Nanobody variants against a cell division suppressor protein

Target, cell division suppressor protein (possibly a single domain of it): MSKPLIFTVLLMATALLAGYTAEPEPQLISYKVTVRDGESVWDACARVASDKDRMQELVYNALKENRINDPGNVQPGTELIIRVKEMK

Starting binder, a 125-residue nanobody (VHH): QVQLVESGGGVVQPGRSLRLSCAASGSTLPIVLMGWYRQAPGKQRELVASINSNIGYTNYADSVKGRFTISRDNSKNTMYLQMNSLKPEDTAVYYCYAIPDTGTITPLREEYAYWGQGTQVTVSS

Computed backbone of the complex, before any changes:
């Protein structure tokens, strides 16, 4: 009982530690995106978003990085730096 | 199409300063991003500093923060790297790079950049 159980627990703990190694963080790809007429910051982000991006997080980071305090006042022609997760 | 000419490299003693320049010519499109990479012998090329031309955001490698300042004169299409408090570990070939605008979406990746031929910076006592 004690020896096999200890061996099993050690194996499971080792597997948990091995599986705990995080997947490699996805690299970010930067884009300059120019806001089109009638386009929101959300829409601009969506044009470059990958399958791995969460749109709310992407838009929040884009607003923060571009120092946009009022998303409703972003005019057409505004250039944004948007960083998206690489598909991979 | 885009030609980049670096200048300002040289040999200096530790603690001294150098100012690198990179002049861009031949582009009919605005340059969105310019910056510097460096490569020391036997080491991988590393980003030193970059500047986005439209919103003025700068980025620096941790190893140069507080010592190096990147700036740009858009009227001359010229970028500068002021390198203060130079150390022997700053010895490298410094490469200027630039990414021209390609429309409403421009990827800011080095494989889309134009590159200078490099200028040597040597910091030794």
């Amino acid at each position: 009982m004690s020896k096999p159980l200890i061996f099993t627990v050690l194996l499971m703990a080792t597997a948990l530690l091995a599986g705990y190694t995080a997947e490699p963080e996805p690299q970010l790809i930067s884009y300059k995106v120019t806001v089109r007429d009638g386009e929101s910051v959300w829409d601009a982000c969506a044009r470059v978003a990958s399958d791995k991006d969460r749109m709310q997080e992407l838009v929040y980071n884009a607003l923060k990085e571009n120092r946009i305090n009022d998303p409703g006042n972003v005019q057409p022609g505004t250039e944004l730096i948007i960083r998206v997760k690489e598909m991979k | 199409q885009v030609q980049l000419v670096e200048s300002g490299g040289g040999v200096v003693q530790p603690g001294r300063s150098l100012r690198l320049s990179c002049a861009a010519s031949g582009s009919t499109l605005p340059i969105v991003l310019m910056g510097w990479y460096r490569q020391a012998p036997g080491k991988q090329r590393e980003l030193v500093a970059s500047i986005n031309s439209n919103i003025g955001y700068t980025n620096y490698a941790d190893s140069v923060k507080g010592r190096f300042t990147i700036s740009r004169d858009n009227s001359k299409n010229t970028m500068y790297l002021q390198m203060n408090s130079l150390k022997p570990e700053d010895t490298a070939v410094y490469y200027c790079y630039a990414i021209p605008d390609t429309g409403t979406i421009t990827p800011l990746r080095e494989e889309y950049a134009y590159w200078g031929q490099g200028t040597q910076v040597t910091v030794s006592s």

The site covered the target's strand residues S30 to T34, G77, E79, I81 and R83, helix residues R47, V48, E65 and N66, and loop residues R36 and R67. The binder's CDR3 ran along the S30 to T34 strand, while CDR2 faced E65, N66, E79 and I81. Numbering is sequential along each chain rather than by an antibody scheme, and all swaps were in the binder. Every structure and binding outcome here was computed, not measured. Each variant was built on the best design so far and compared with it.

Adding D101P to the binder was predicted to make binding much weaker. In CDR3, D101 had formed a salt bridge with the target's K32, despite lying near the like-charged E79. The variant could not be placed reliably on the target. Proline removed the charge and restricted the backbone, and either could have mattered.

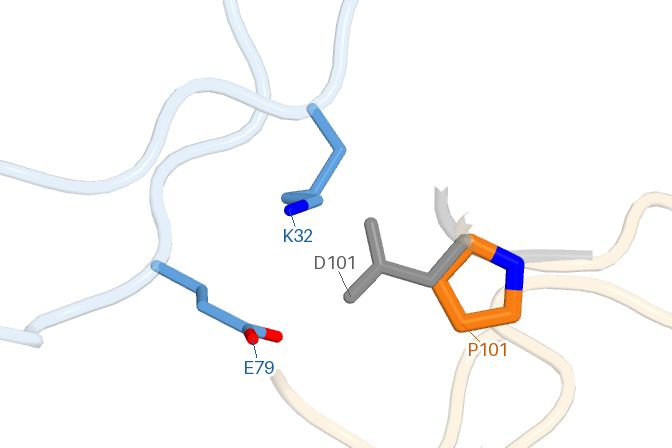
D101P laid onto the earlier pose near target K32 and E79, with the old side chain gray, the new one orange and target residues blue. Only one of the repeated predictions is pictured each time, with dashes for its possible hydrogen bonds; the text follows the consensus of the predictions, so the two can differ.

With D101G/T104V, binding was expected to fall sharply, and no dependable pose emerged. Glycine again removed the partner for the target's K32, while valine lacked the hydroxyl with which T104 could hydrogen-bond to the target's R47. The two effects could not be separated.

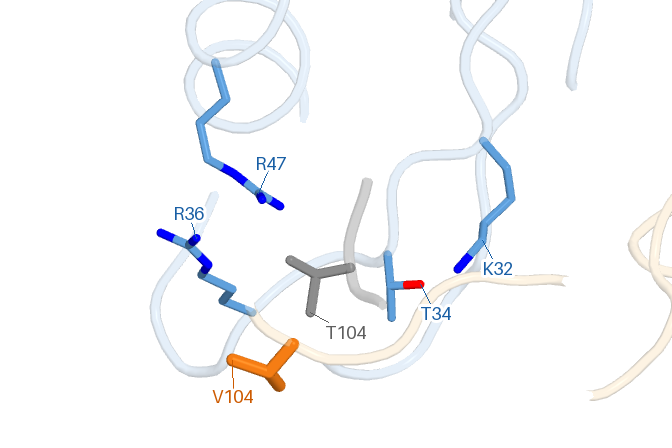
T104V laid onto the earlier pose beside target K32, T34, R36 and R47.

For T104D/R109T, predicted affinity held roughly steady. D104 kept the backbone hydrogen bond to the target's T34 and added salt bridges to R36 and R47, but T109 lost the packing that R109 had made against the target's I29. Gains and losses may have cancelled, and the starting design stayed in place.

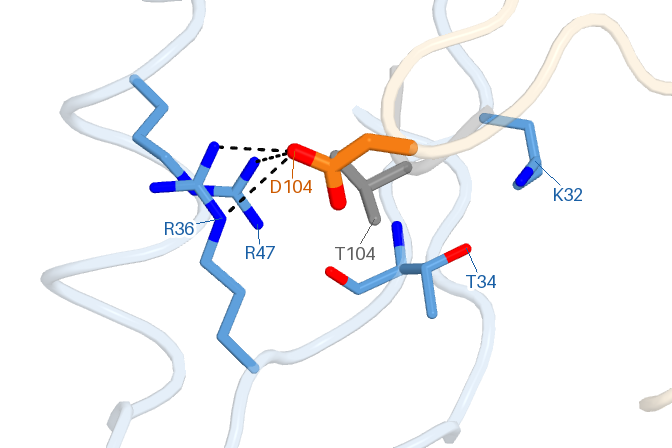
T104D with target K32, T34, R36 and R47.

The CDR2 swaps N52R/I55N tightened modelled binding and were carried forward. N52 had only rested against the target's I81. The longer, positive arginine kept that contact, formed a salt bridge with E65, and hydrogen-bonded to N66 and the E65 backbone. The binder's L108 also reached I81, while N55 gave up its contact there and Y57 lost its hold on E65. The new polar network plausibly outweighed those losses, though neither swap was tried alone.

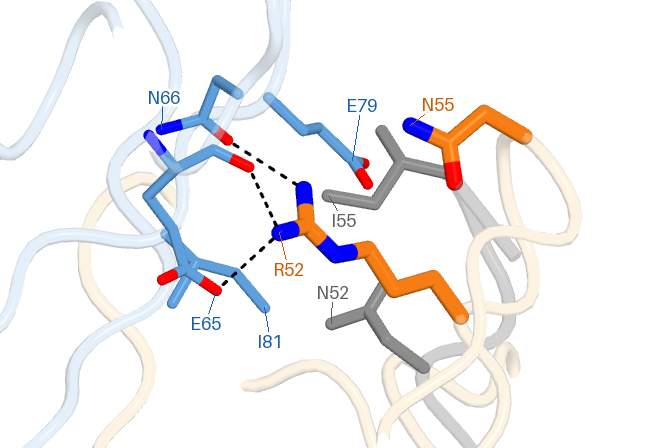
N52R/I55N with target E65, N66, E79 and I81.

Once R52G/L108M was introduced, expected binding dropped steeply and the pose became uncertain. Glycine erased the side chain that had reached the target's E65 and N66. Methionine, although hydrophobic, changed the shape of a CDR3 residue that had fitted against the target's S30, Y31 and I81.

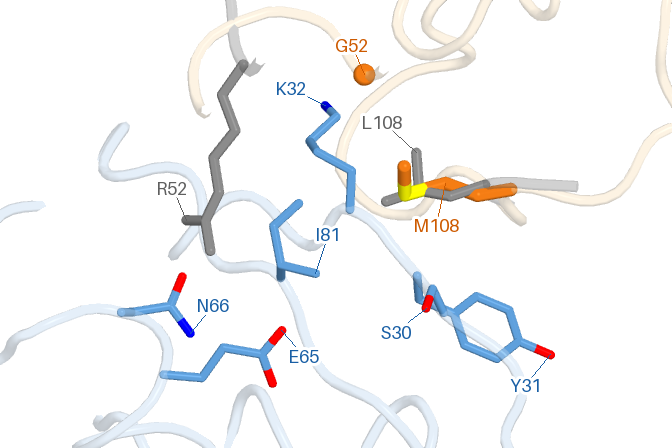
R52G/L108M with target S30, Y31, K32, E65, N66 and I81.

For N54R/L108S, predicted affinity declined greatly, with no trustworthy model of the complex. N54 had lain against the target's acidic E79, a reasonable neighbour for arginine. Serine was too small and polar to reproduce leucine's packing on the target's Y31 and I81, which made it the likelier cause.

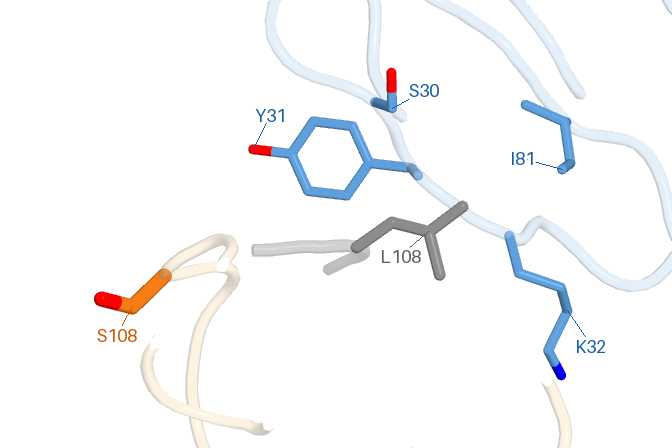
L108S laid onto the earlier pose near target S30, Y31, K32 and I81.

Adding G103V/I105K was predicted to weaken binding severely, and left the binder's position unresolved. G103 had made a backbone hydrogen bond to the target's K32, and I105 had nestled against Y31, V33 and V48. Valine may have constrained the loop, while lysine brought a charge to a hydrophobic patch near the target's positive R47.

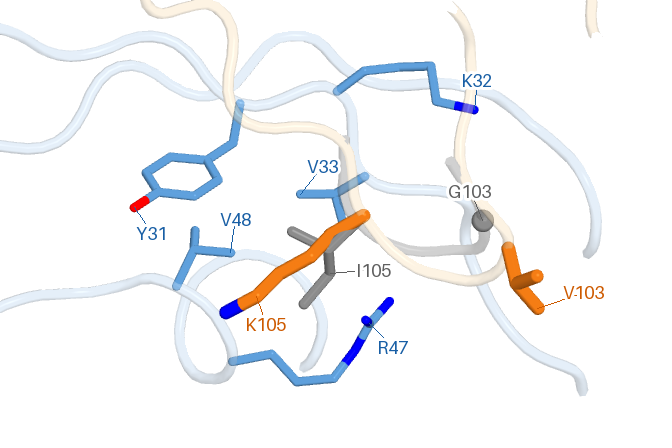
G103V/I105K with target Y31, K32, V33, R47 and V48.

With T104D alone, binding was expected to increase, and the swap joined N52R/I55N in the best design so far. Aspartate retained the backbone bond to the target's T34 and traded threonine's packing there for salt bridges to R36 and R47. This isolated the benefit of an acid facing two arginines. The earlier tie could have reflected either R109T or the different CDR2.

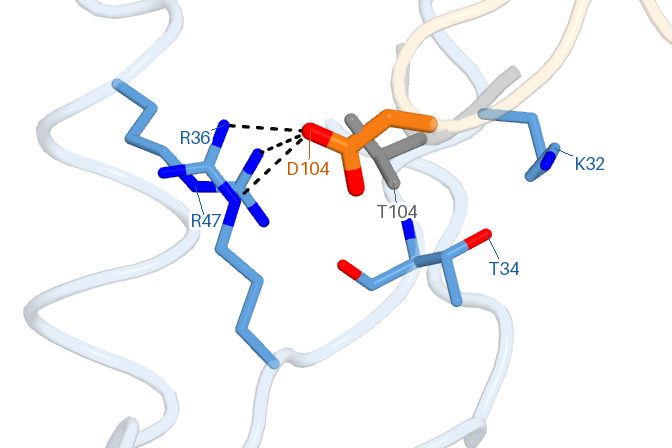
T104D beside target K32, T34, R36 and R47.

For S53N, computed affinity was essentially unchanged, and the swap was not kept. Neither residue at this CDR2 position touched the target consistently, so exchanging small polar side chains probably had little to act on.

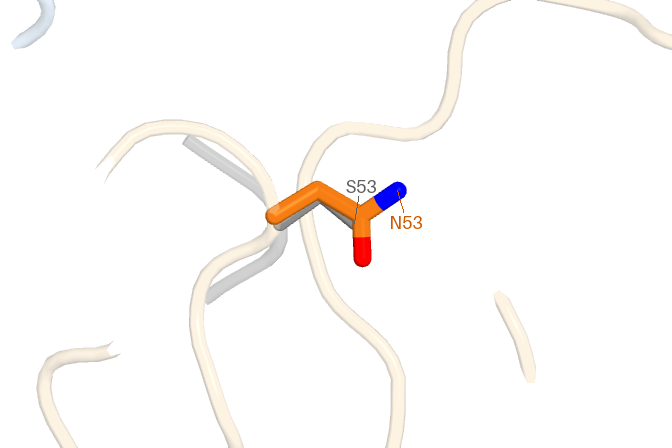
S53N, with no target residue close enough to draw.

Adding R52I/D104G made predicted binding weaker. Isoleucine still lay against the target's I81 but could not bond to E65 or N66. Glycine kept the backbone bond to the target's T34 but lost both salt bridges. The pose shifted, and the binder's Y57 and L108 left the target's R67 and I81, respectively. Packing and backbone pairing apparently could not replace the charged contacts.

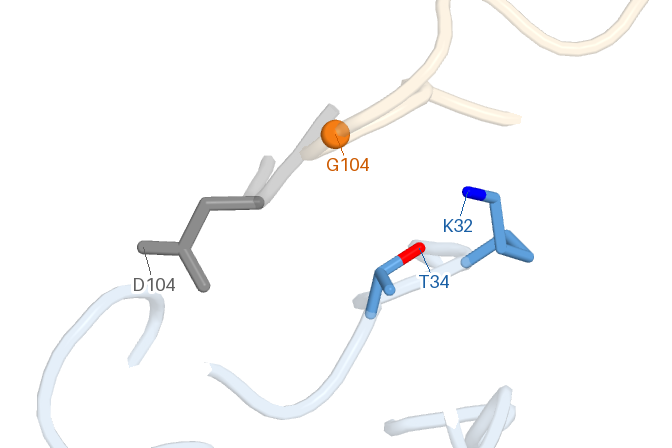
D104G near target K32 and T34, with the old binder laid onto the new pose.

With D101T/L108F, expected binding decreased heavily, and no convincing pose was found. Threonine could not form a salt bridge with the target's K32, and a rigid phenyl ring may have been too bulky for leucine's place against S30, Y31 and I81.

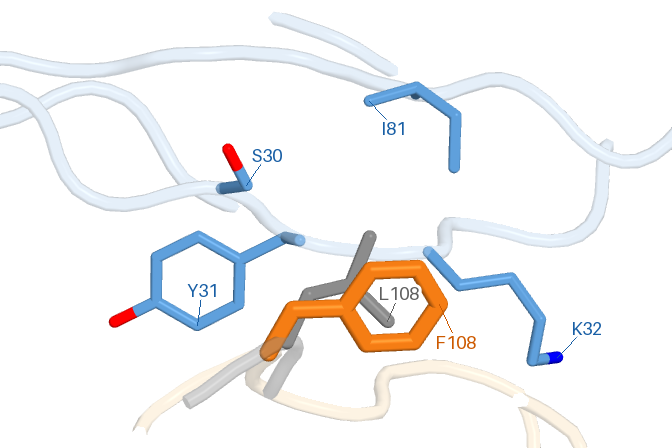
L108F with target S30, Y31, K32 and I81.

For N54R/Y112N, predicted affinity improved, and both swaps were carried forward. R54 kept the packing against the target's E79 and added a salt bridge to it. Position 112 in CDR3 had no persistent contact before or after, so the arginine was the likelier source of the gain, though an indirect effect of N112 remained possible. The result also pointed to L108S as the problem in the earlier pairing.

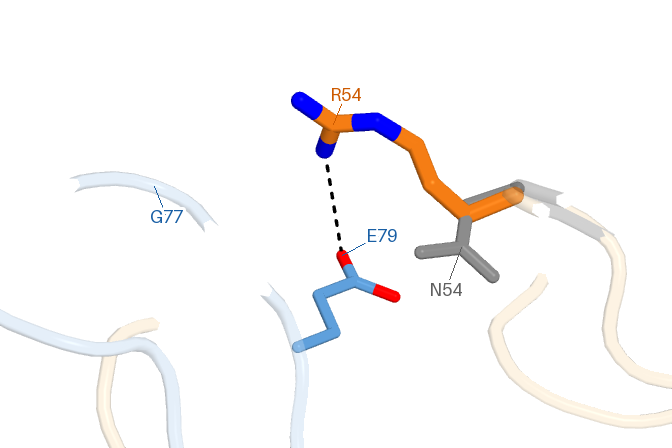
N54R near target G77 and E79, with the old binder laid onto the new pose.

Adding I105Y/E111Y was predicted to make binding far weaker. Y105 still touched the target's Y31 but met V33 in place of V48, while position 111 remained out of contact. The ring may have fitted less well than isoleucine, but the contacts did not explain so large a drop.

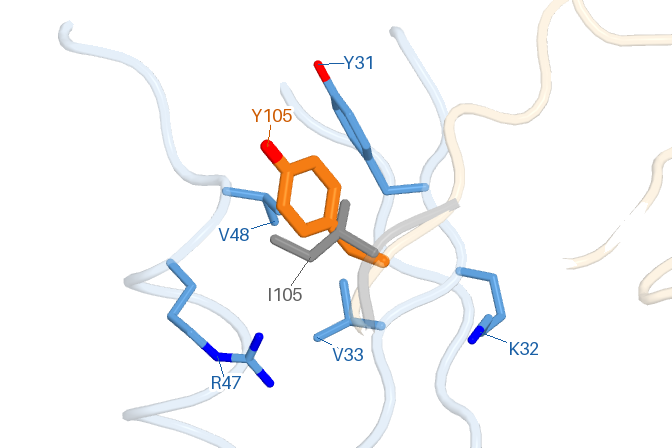
I105Y with target Y31, K32, V33, R47 and V48.

Once R52N/R54N restored the two original asparagines, expected binding fell markedly. N52 only grazed the target's I81, with no bonds to E65 or N66, and N54 lay against E79 and I81 without a salt bridge. The pose moved as well. This supported the value of the two arginines together against the target's glutamates.

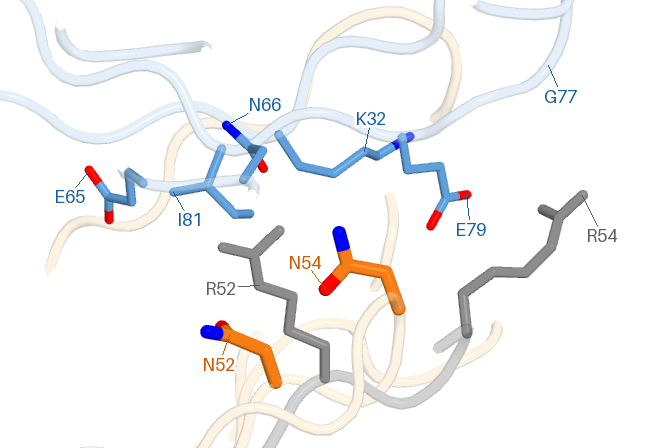
R52N/R54N with target K32, E65, N66, G77, E79 and I81.

For T58E/A113D, modelled affinity declined steeply, and the binder found no reliable placement. T58 in CDR2 had made a backbone hydrogen bond with the target's R67, and A113 in CDR3 had no lasting contact. Glutamate near arginine might have seemed suitable, and the contacts offered no clear explanation.

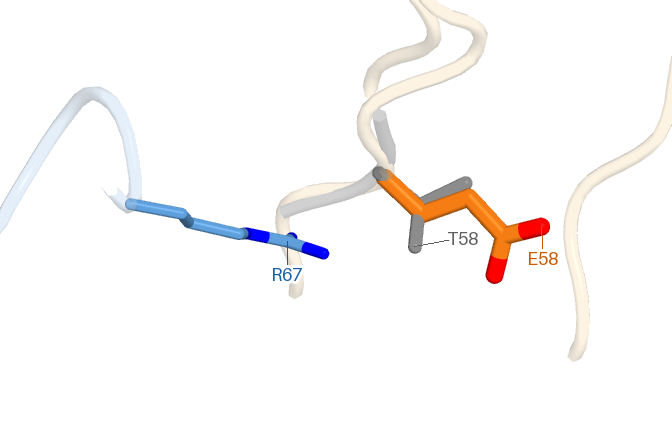
T58E laid onto the earlier pose beside target R67.

Adding R54Y/G103L weakened predicted binding. Tyrosine lay against the target's T78 and E79 but gave up the salt bridge. Leucine merely brushed the target's K32 and T34, and the hydrogen bond made by glycine disappeared. Both swaps exchanged a polar interaction for bulk, apparently at a net cost.

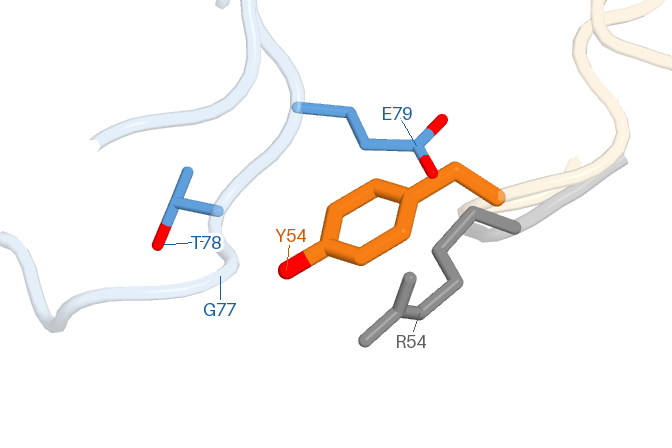
R54Y with target G77, T78 and E79.

With G103R/I105H, binding was expected to decrease greatly, and the complex could not be modelled with confidence. Arginine put a large positive group near the target's K32, and histidine offered a polar ring to the Y31 and V48 patch. Either could have unsettled CDR3.

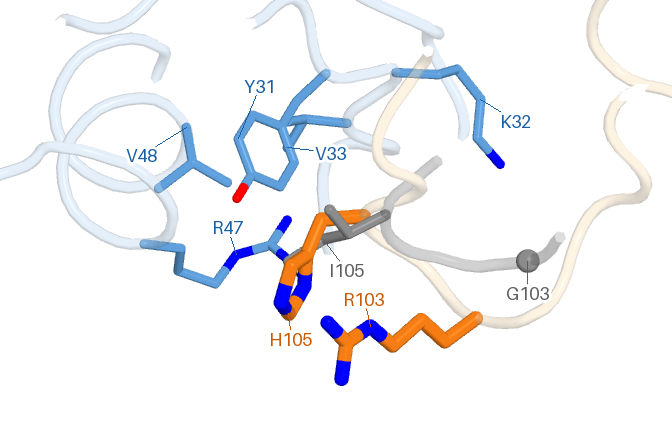
G103R/I105H with target Y31, K32, V33, R47 and V48.

For D101H/D104I, predicted affinity fell drastically, again without a credible pose. The swaps removed both acids that had paired with the target's K32, R36 and R47, probably leaving that basic surface without suitable partners.

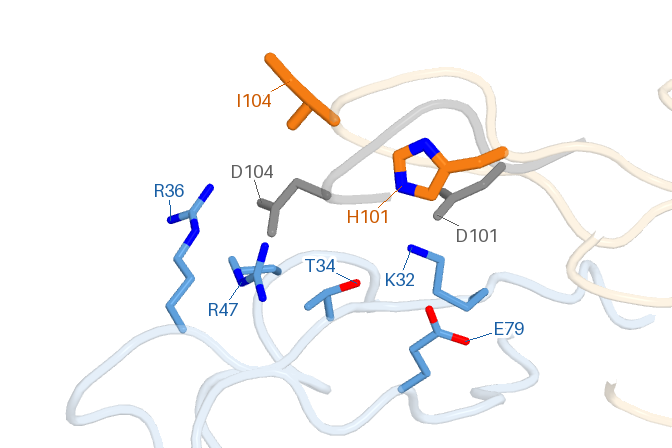
D101H/D104I laid onto the earlier pose near target K32, T34, R36, R47 and E79.

Adding D104P/I105L was predicted to make binding weaker. Proline preserved the backbone bond to the target's T34, and leucine touched Y31 and V48 as isoleucine had. The clearest loss was the pair of salt bridges to the target's R36 and R47, although a cost from leucine could not be excluded.

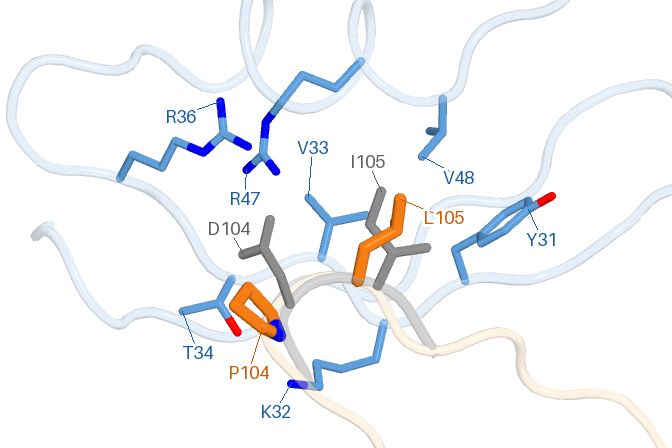
D104P/I105L with target Y31, K32, V33, T34, R36, R47 and V48.

The best design overall carried N52R/N54R/I55N/T104D/Y112N. It had a confidently modelled interface and was predicted to bind far better than the start.

Final sequence: QVQLVESGGGVVQPGRSLRLSCAASGSTLPIVLMGWYRQAPGKQRELVASIRSRNGYTNYADSVKGRFTISRDNSKNTMYLQMNSLKPEDTAVYYCYAIPDTGDITPLREENAYWGQGTQVTVSS

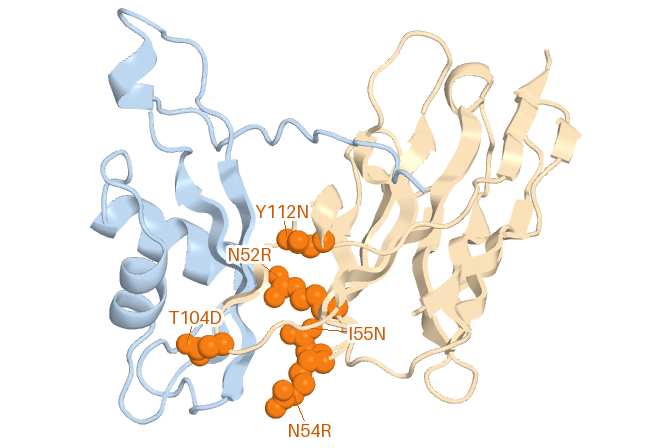
The final complex, with the target pale blue, the binder pale orange and side chains that differ from the start as orange spheres.

The predictions favored a binder that paired CDR3 with the target's strand and matched the charges around it. The binder's D104, T106 and L108 bonded backbone to backbone with the target's T34, K32 and S30. Acids were preferred at binder positions 101, facing K32, and 104, facing R36 and R47. In CDR2, arginines were preferred at 52, reaching the target's E65 and N66, and at 54, reaching E79. Branched aliphatic residues suited binder positions 105 and 108, against the target's Y31, V48 and I81, and glycine suited 103.

The predictions argued against removing those charges, enlarging G103, putting charged or aromatic residues at 105, replacing L108, or combining T58E with A113D. Most of this evidence came from paired swaps, so only the benefit of T104D and the cost of D101P were individually established in the models.